A methionine near the N terminus of the target, 4a-hydroxytetrahydrobiopterin dehydratase from Methanomicrobiales, lay among the aromatic side chains of the starting nanobody. The site around it combined an extended loop with neighbouring helices bearing leucines and acidic residues. Nothing here was measured: all structures and outcomes came from computational prediction.

Target sequence: MELASMTCTPNIEGISPLTRKEVFDLRHEVAGWSLADGRLTRRFALKSFQECLDFIGEIAGLAAQQGHFPDIAITEQRYVEIAWYSYACGGLTLNDFIMAAKINSRAFTRSGMQI

Starting nanobody, the first working design: QVQLQESGGGLVQAGGSLTLSCAVSGLTFSTRAMGWFRQAPGKEREFVAAISAKGSTTYYTDSVKGRFTISRDNAKNTVFLQMNSLKPEDTAVYYCAARKDDSLVFPWRPSSYAYWGQGTQVTVSS

Here is the predicted structure of the unmutated complex.
């Protein structure tokens, strides 16, 4: 997937957020992600709390490599909720969609065992 | 009439460097986002890099991150691709492309670009 192969751009504080139309058009590139409260969100079901931690560790590694970080929560002991948002510019940017696509395209060992 | 003319391609050994240039005429260059694509034999044309009209925002494909730099000179209507630490897998015909405006939505899709150059061959030997 070409979007998943893109590198996040650094220094986004001067970038305008994507418009509503642009966000709507881009959502088709990231299957399984939803738009909620201006965030690009997805909930992942894992087999255990430990698998949630392992999955988050893999996401943290990817985020560090790309320099773009999500909001993350573990809920109900076995769900990881991920939300992408570009706080530096107050909206969604292509970086948020790049990260969602990278998560979709990667064979995360533990996430592939659930759904 | 719109013309995009790439230059600077050639044969180089692995680890070497090349600078590609793309001279643009027949359109208002300074208001348009630009991109570089490449096509290896038997493969689809793939995205390499894109740059906003003002040059302030860039995107790259992961395989060239840290090795390639896209830039532009709006006074000379020229977009550049500096290619360092070249690898044999960088061998391809490189194309520059222009968008209709300064938008960088779907920068990886060839269909989001309105005008294309004829391409310049880059060959990286081991």
């Amino acid at each position: 997937m070409e979007l998943a192969s893109m590198t996040c751009t650094p220094n986004i504080e001067g970038i305008s957020p994507l418009t509503r139309k642009e966000v709507f058009d881009l959502r088709h590139e990231v299957a399984g992600w939803s738009l909620a409260d201006g965030r690009l969100t997805r909930r992942f079901a894992l087999k255990s709390f430990q698998e949630c931690l392992d999955f988050i560790g893999e996401i943290a590694g990817l985020a560090a490599q790309q320099g773009h970080f999500p909001d993350i929560a573990i809920t109900e002991q076995r769900y990881v909720e991920i939300a992408w948002y570009s706080y530096a510019c107050g909206g969604l940017t292509l970086n948020d969609f790049i990260m969602a696509a990278k998560i979709n395209s990667r064979a995360f060992t533990r996430s592939g065992m659930q759904i | 009439q719109v013309q995009l003319q790439e230059s600077g391609g050639g044969l180089v050994q692995a680890g070497g460097s090349l600078t590609l240039s793309c001279a643009v005429s027949g359109l208002t260059f300074s208001t348009r986002a630009m991109g570089w694509f490449r096509q290896a034999p038997g493969k689809e044309r793939e995205f390499v890099a894109a740059i906003s009209a003002k040059g302030s925002t860039t995107y790259y494909t992961d395989s060239v991150k840290g090795r390639f730099t896209i830039s532009r000179d709006n006074a000379k209507n020229t977009v550049f691709l500096q290619m360092n630490s070249l690898k044999p897998e960088d061998t391809a015909v490189y194309y520059c492309a222009a968008r209709k405006d300064d938008s960088l939505v779907f920068p990886w899709r060839p269909s989001s670009y309105a005008y294309w150059g004829q391409g310049t061959q880059v060959t990286v030997s081991s």

Numbering is sequential along each chain and follows no antibody scheme. Every change was made in the nanobody.

## Trial 1: Position 106

Phe106 to Leu replaced a CDR3 ring that rested on the target's Asp25, Leu26 and Glu29. The variant ranked far lower, and its placement on the target became uncertain. Leucine is hydrophobic too, so the broad, flat shape of phenylalanine probably mattered against this helix.

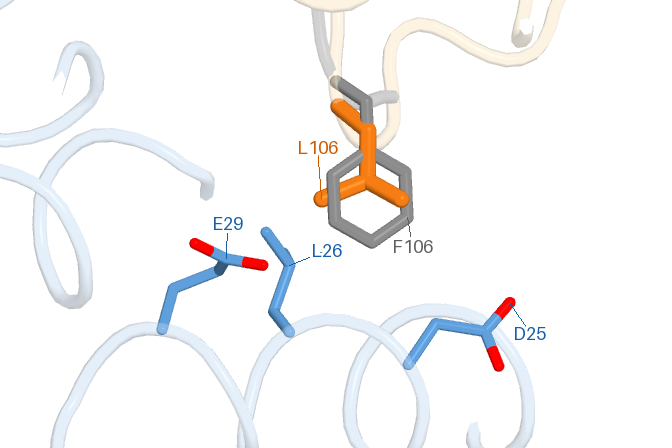
Phe106 to Leu beside target Asp25, Leu26 and Glu29, with the old side chain gray, the new one orange and target residues blue. These views use one predicted model apiece and draw its polar contacts as dashes; the text goes by what most predictions agree on, which may be fewer bonds.

## Trial 2: Positions 59 and 105

Tyr59 to Asp came together with Val105 to Arg. In CDR2, the tyrosine lay against the target's Met6, Thr9, Leu94 and Ile98; in CDR3, the valine met target Glu22 and Leu26. The pair ranked far lower, with no dependable binding geometry. Both changes put charge beside hydrophobic surface, and either could have been responsible.

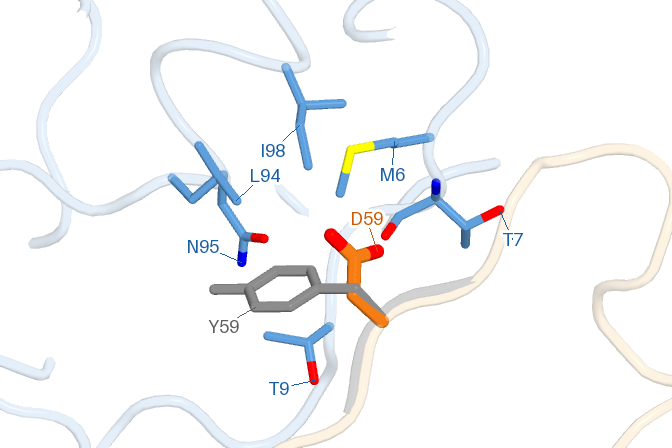
Tyr59 to Asp, laid onto the earlier pose, near target Met6, Thr9, Leu94 and Ile98.

## Trial 3: Position 58

Thr58 to Pro altered a CDR2 residue whose backbone hydrogen-bonded to the target's Thr9. The ranking was essentially unchanged, and the threonine stayed. Proline kept the bond, suggesting that it depended little on the side chain.

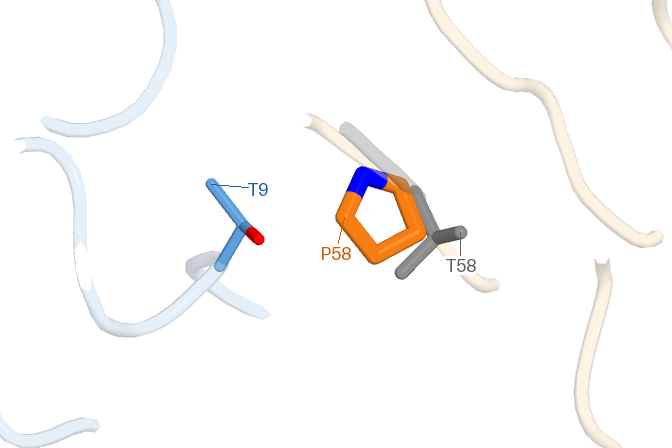
Thr58 to Pro next to target Thr9.

## Trial 4: Position 59

Tyr59 to Met placed a flexible, nonpolar chain where the ring had met the target's Met6, Thr9, Leu94 and Ile98. This ranked far lower, and the complex was no longer well defined. Hydrophobicity alone was apparently insufficient to bridge the target's loop and helix.

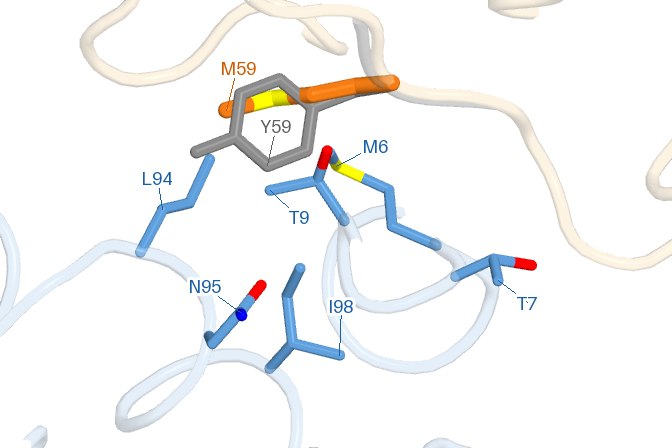
Tyr59 to Met, laid onto the earlier pose, near target Met6, Thr9, Leu94 and Ile98.

## Trial 5: Position 59

Tyr59 to Ile offered the same patch, including target Leu94 and Ile98, a branched aliphatic group. The design ranked far below the working design and could not be placed reliably. Isoleucine is more constrained than methionine, but presumably lacked the ring's reach and flat face.

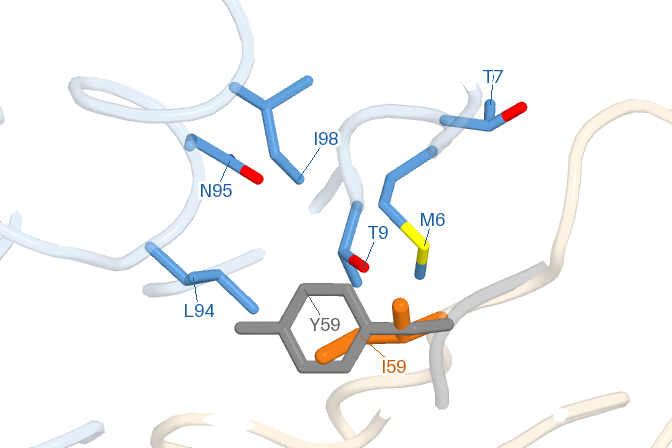
Tyr59 to Ile among target Met6, Thr9, Leu94 and Ile98.

## Trial 6: Positions 59 and 109

Tyr59 to Ser was combined with Arg109 to Ser. The tyrosine had covered the patch around target Leu94, while the CDR3 arginine formed a salt bridge with target Glu29. Together they ranked far lower, leaving the arrangement in doubt. Serine could supply neither the ring's surface nor the arginine's charge, though the two losses could not be separated.

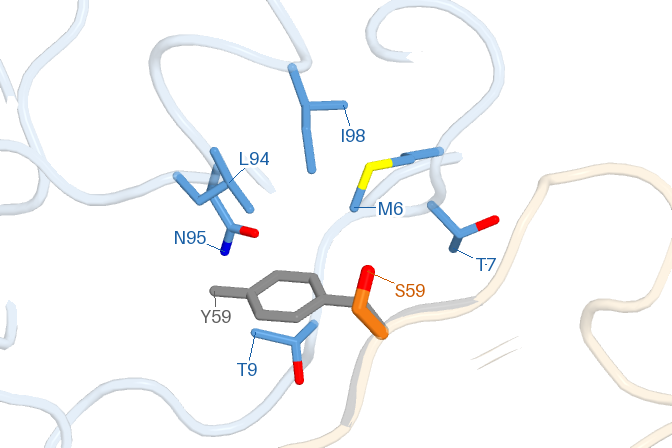
Tyr59 to Ser, laid onto the earlier pose, near target Met6, Thr9, Leu94 and Ile98.

## Trial 7: Positions 106 and 109

Phe106 to Tyr and Arg109 to Phe changed the ring on target Asp25, Leu26 and Glu29, and the charged partner of that glutamate. A far lower ranking followed, without a trustworthy pose. The added hydroxyl may have fitted poorly, or the missing positive charge may have been enough; tyrosine was not tested alone.

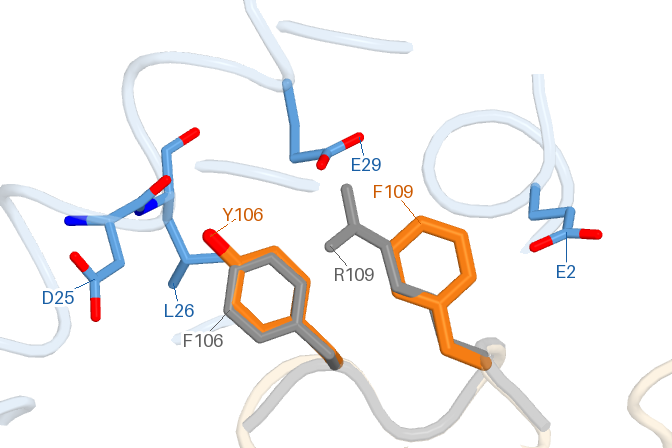
Phe106 to Tyr and Arg109 to Phe beside target Glu2, Asp25, Leu26 and Glu29.

## Trial 8: Position 59

Tyr59 to Val set a compact hydrophobic residue at the contact with target Met6, Thr9, Leu94 and Ile98. It ranked far lower, and no clear docking emerged. Like the other replacements here, it seemed unable to cover what the ring had covered.

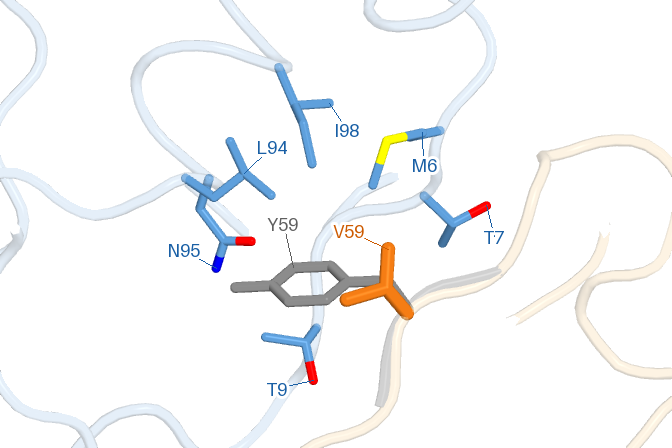
Tyr59 to Val, laid onto the earlier pose, near target Met6, Thr9, Leu94 and Ile98.

## Trial 9: Position 108

Trp108 to Val exchanged the CDR3 indole that touched the target's Glu2, Leu3, Met6 and Glu29. The result ranked far lower, with the nanobody's position unresolved. Tryptophan had spanned the gap between the target's N-terminal segment and the Glu29 helix, probably too wide a space for valine.

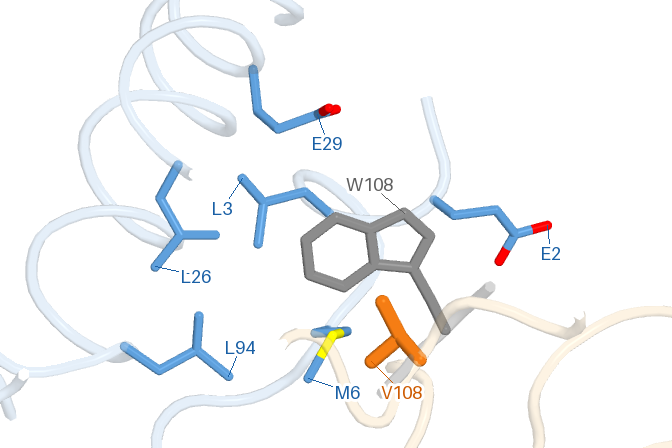
Trp108 to Val, laid onto the earlier pose, near target Glu2, Leu3, Met6 and Glu29.

## Trial 10: Position 57

Thr57 to Leu changed a CDR2 residue that only grazed the target's Thr9 and Ile15. This variant ranked higher and became the working design. Leucine touched the same residues just as lightly, so the contacts did not explain the gain, although a nonpolar side chain is a reasonable neighbour for isoleucine.

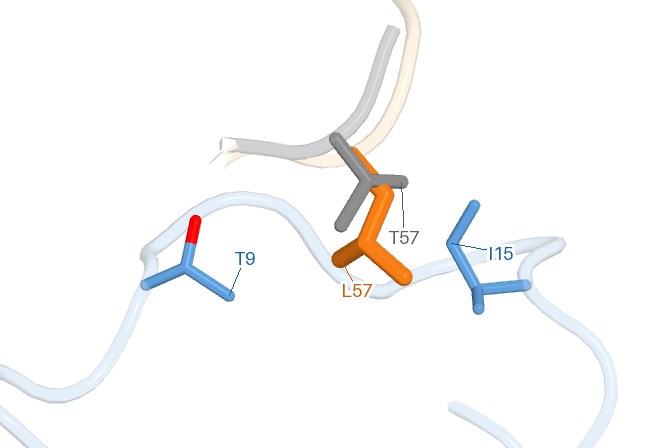
Thr57 to Leu near target Thr9 and Ile15.

## Trial 11: Position 109

Arg109 to Lys swapped one positive group for another at the salt bridge with target Glu29. Lysine ranked higher and was carried forward with Leu57. The bridge persisted, and the nanobody's Trp108 now also reached target Leu26. The slimmer lysine may have let its neighbour settle against the helix while still satisfying the glutamate.

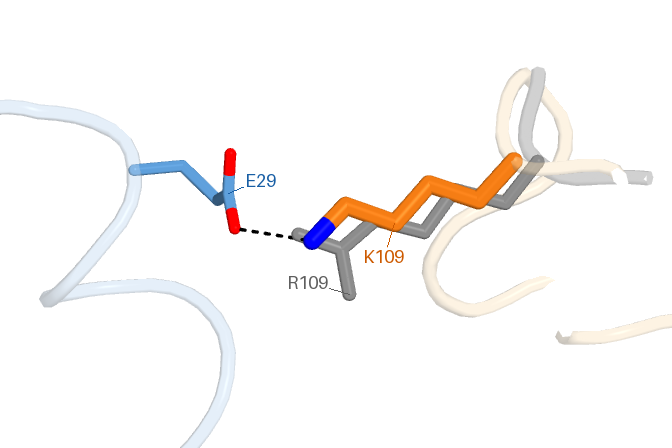
Arg109 to Lys opposite target Glu29.

## Trial 12: Position 57

Leu57 to Thr restored the original residue where leucine by now rested against target Thr9. The reversion ranked lower, so leucine remained. Threonine leaned on target Ile15 instead. The preference for leucine thus held with either arginine or lysine at nanobody position 109, perhaps reflecting its larger nonpolar surface.

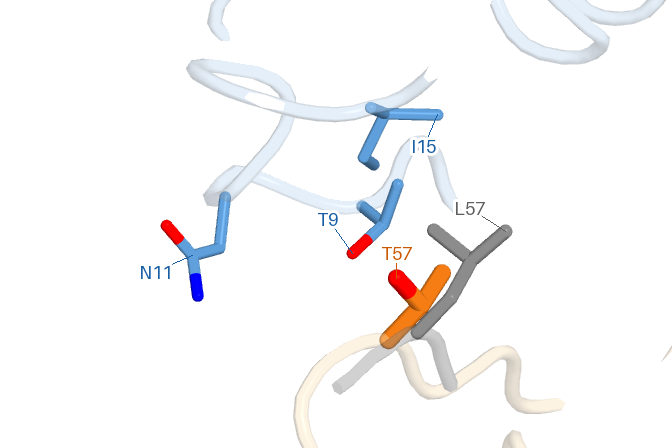
Leu57 to Thr near target Thr9, Asn11 and Ile15.

## Trial 13: Positions 104 and 108

Leu104 to His accompanied Trp108 to Leu in CDR3. The original leucine merely brushed target Leu94, whereas the tryptophan contacted target Glu2, Leu3, Met6, Leu26 and Glu29. The combination ranked far lower and gave no reliable complex. Losing the indole would fit the earlier valine result, but histidine may also have contributed.

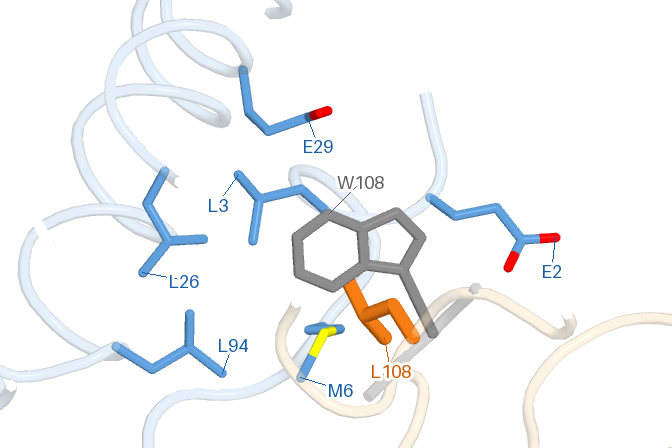
Trp108 to Leu, laid onto the earlier pose, near target Leu3, Met6, Leu26 and Glu29.

## Trial 14: Position 59

Tyr59 to Arg brought a long side chain with a flat, charged tip to the ring's place on target Met6, Thr9, Leu94 and Ile98. Arginine ranked far lower, and the pose became doubtful. Length was apparently no substitute for an aromatic ring, and this patch offered no acidic partner.

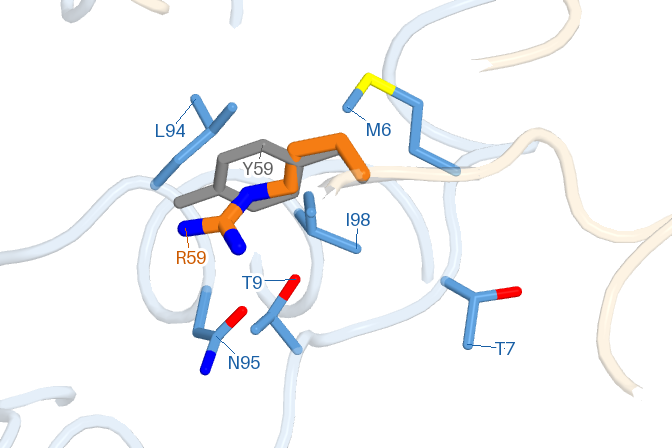
Tyr59 to Arg, laid onto the earlier pose, near target Met6, Thr9, Leu94 and Ile98.

## Trial 15: Position 107

Pro107 to Phe enlarged a CDR3 residue lying against the target's Met6 and Leu94. The change ranked higher and joined the working design. Phenylalanine kept both partners, probably filling the hydrophobic space between them more fully.

The surroundings adjusted as well. In the nanobody's framework, Glu46 gained contact with target Met1, and Thr61 with target Met6. Meanwhile, nanobody Tyr59 lost touch with Met6, and Trp108 with target Glu2, so some of the benefit may have come from this wider rearrangement.

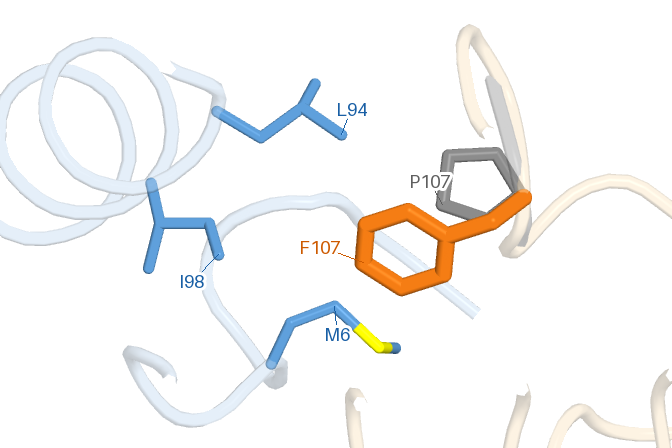
Pro107 to Phe beside target Met6, Leu94 and Ile98.

## Trial 16: Positions 52 and 58

Ser52 to Asn was paired with Thr58 to Pro in CDR2. The serine had no persistent contact with the target, and the threonine made the backbone hydrogen bond to target Thr9. The pair ranked higher, and both were kept.

Asparagine made no lasting contact either, proline preserved the bond, and nanobody Leu57 gained packing against Thr9. A subtle change in loop shape is plausible. Proline alone had been neutral, but in an earlier background, so neither change could take the credit.

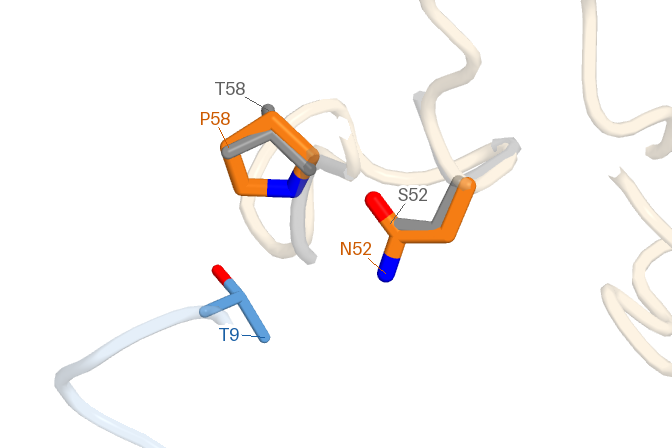
Thr58 to Pro and Ser52 to Asn, with target Thr9.

## Trial 17: Position 104

Leu104 to Val shortened a side chain that made only glancing contact with target Leu94. It ranked far lower than the working design. Valine still brushed Leu94, but other nanobody residues lost contacts: Glu46 with target Met1, Leu57 with target Thr9, and Tyr59 with target Ile98. Trp108 regained target Glu2. These scattered effects suggested that leucine supported the shape of CDR3, and through it the seating of the whole nanobody.

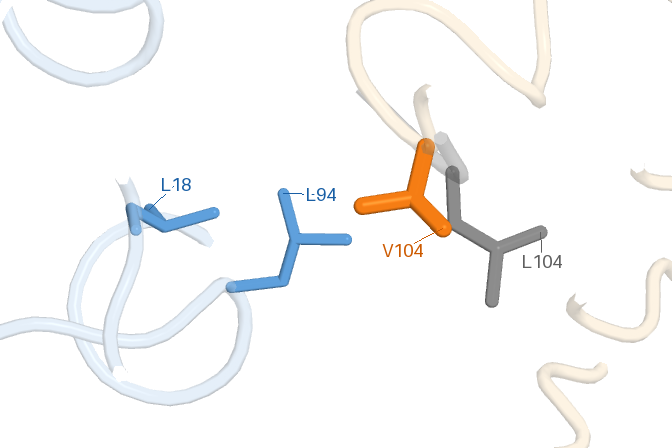
Leu104 to Val near target Leu18 and Leu94.

## Trial 18: Position 59

Tyr59 to Glu introduced a carboxylate where the ring now touched target Thr9, Leu94 and Ile98. The variant ranked far lower, with no settled pose. Burying charge there would be costly, but uncharged replacements had also fared badly, making loss of the tyrosine ring the likelier common cause.

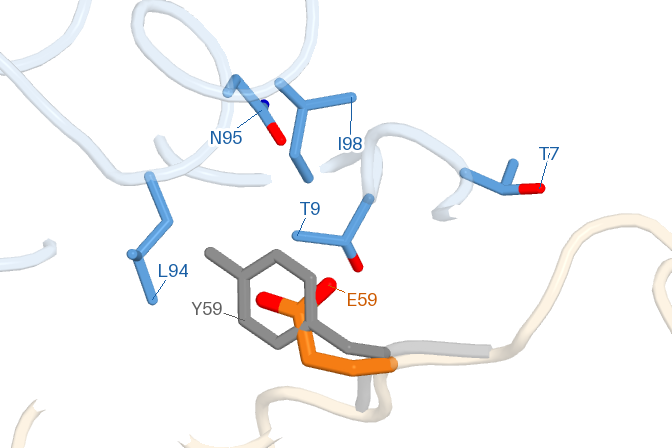
Tyr59 to Glu, laid onto the earlier pose, near target Thr9, Leu94 and Ile98.

## The resulting design

The best design was the one from trial 16, carrying Ser52 to Asn, Thr57 to Leu, Thr58 to Pro, Pro107 to Phe and Arg109 to Lys. It ranked far higher than the start, and its interface was predicted with confidence.

Final sequence: QVQLQESGGGLVQAGGSLTLSCAVSGLTFSTRAMGWFRQAPGKEREFVAAINAKGSLPYYTDSVKGRFTISRDNAKNTVFLQMNSLKPEDTAVYYCAARKDDSLVFFWKPSSYAYWGQGTQVTVSS

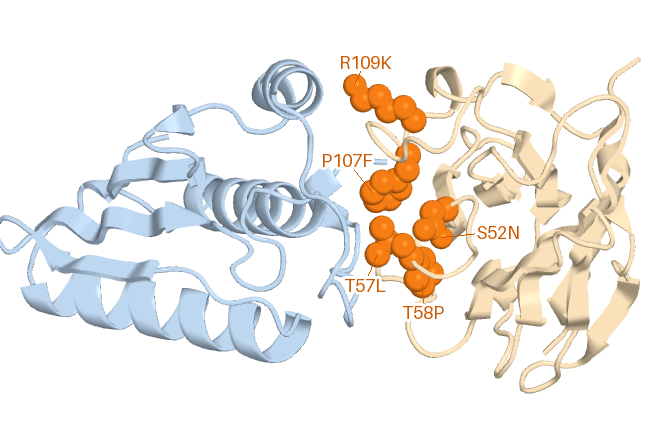
The whole final complex, with the target pale blue, the nanobody pale orange and side chains that differ from the start as orange spheres.

## What this target wants

The predictions favored aromatic side chains on the target's hydrophobic patches. On the nanobody, that meant Tyr59 against target Thr9, Leu94 and Ile98; Phe106 along target Asp25, Leu26 and Glu29; Phe107 on target Met6 and Leu94; and Trp108 across target Leu3, Met6 and Glu29. They also favored a positive residue at nanobody position 109 for target Glu29, with lysine ahead of arginine, and leucine at nanobody positions 57 and 104.

The target's extended loop was held by hydrogen bonds, from the nanobody's Pro58 backbone to target Thr9, its Tyr60 backbone to target Thr7, and its Thr61 and Asp62 to target Ser5. Asp62 also bonded to Thr7 and formed a salt bridge with target Lys102, while nanobody Phe47 lay on target Met6. These framework contacts were modelled but never tested by substitution.

The predictions argued against aliphatic replacements for Tyr59, Phe106 or Trp108, against charge at nanobody position 59, and against trimming Leu104 to valine, however slight its direct contact appeared.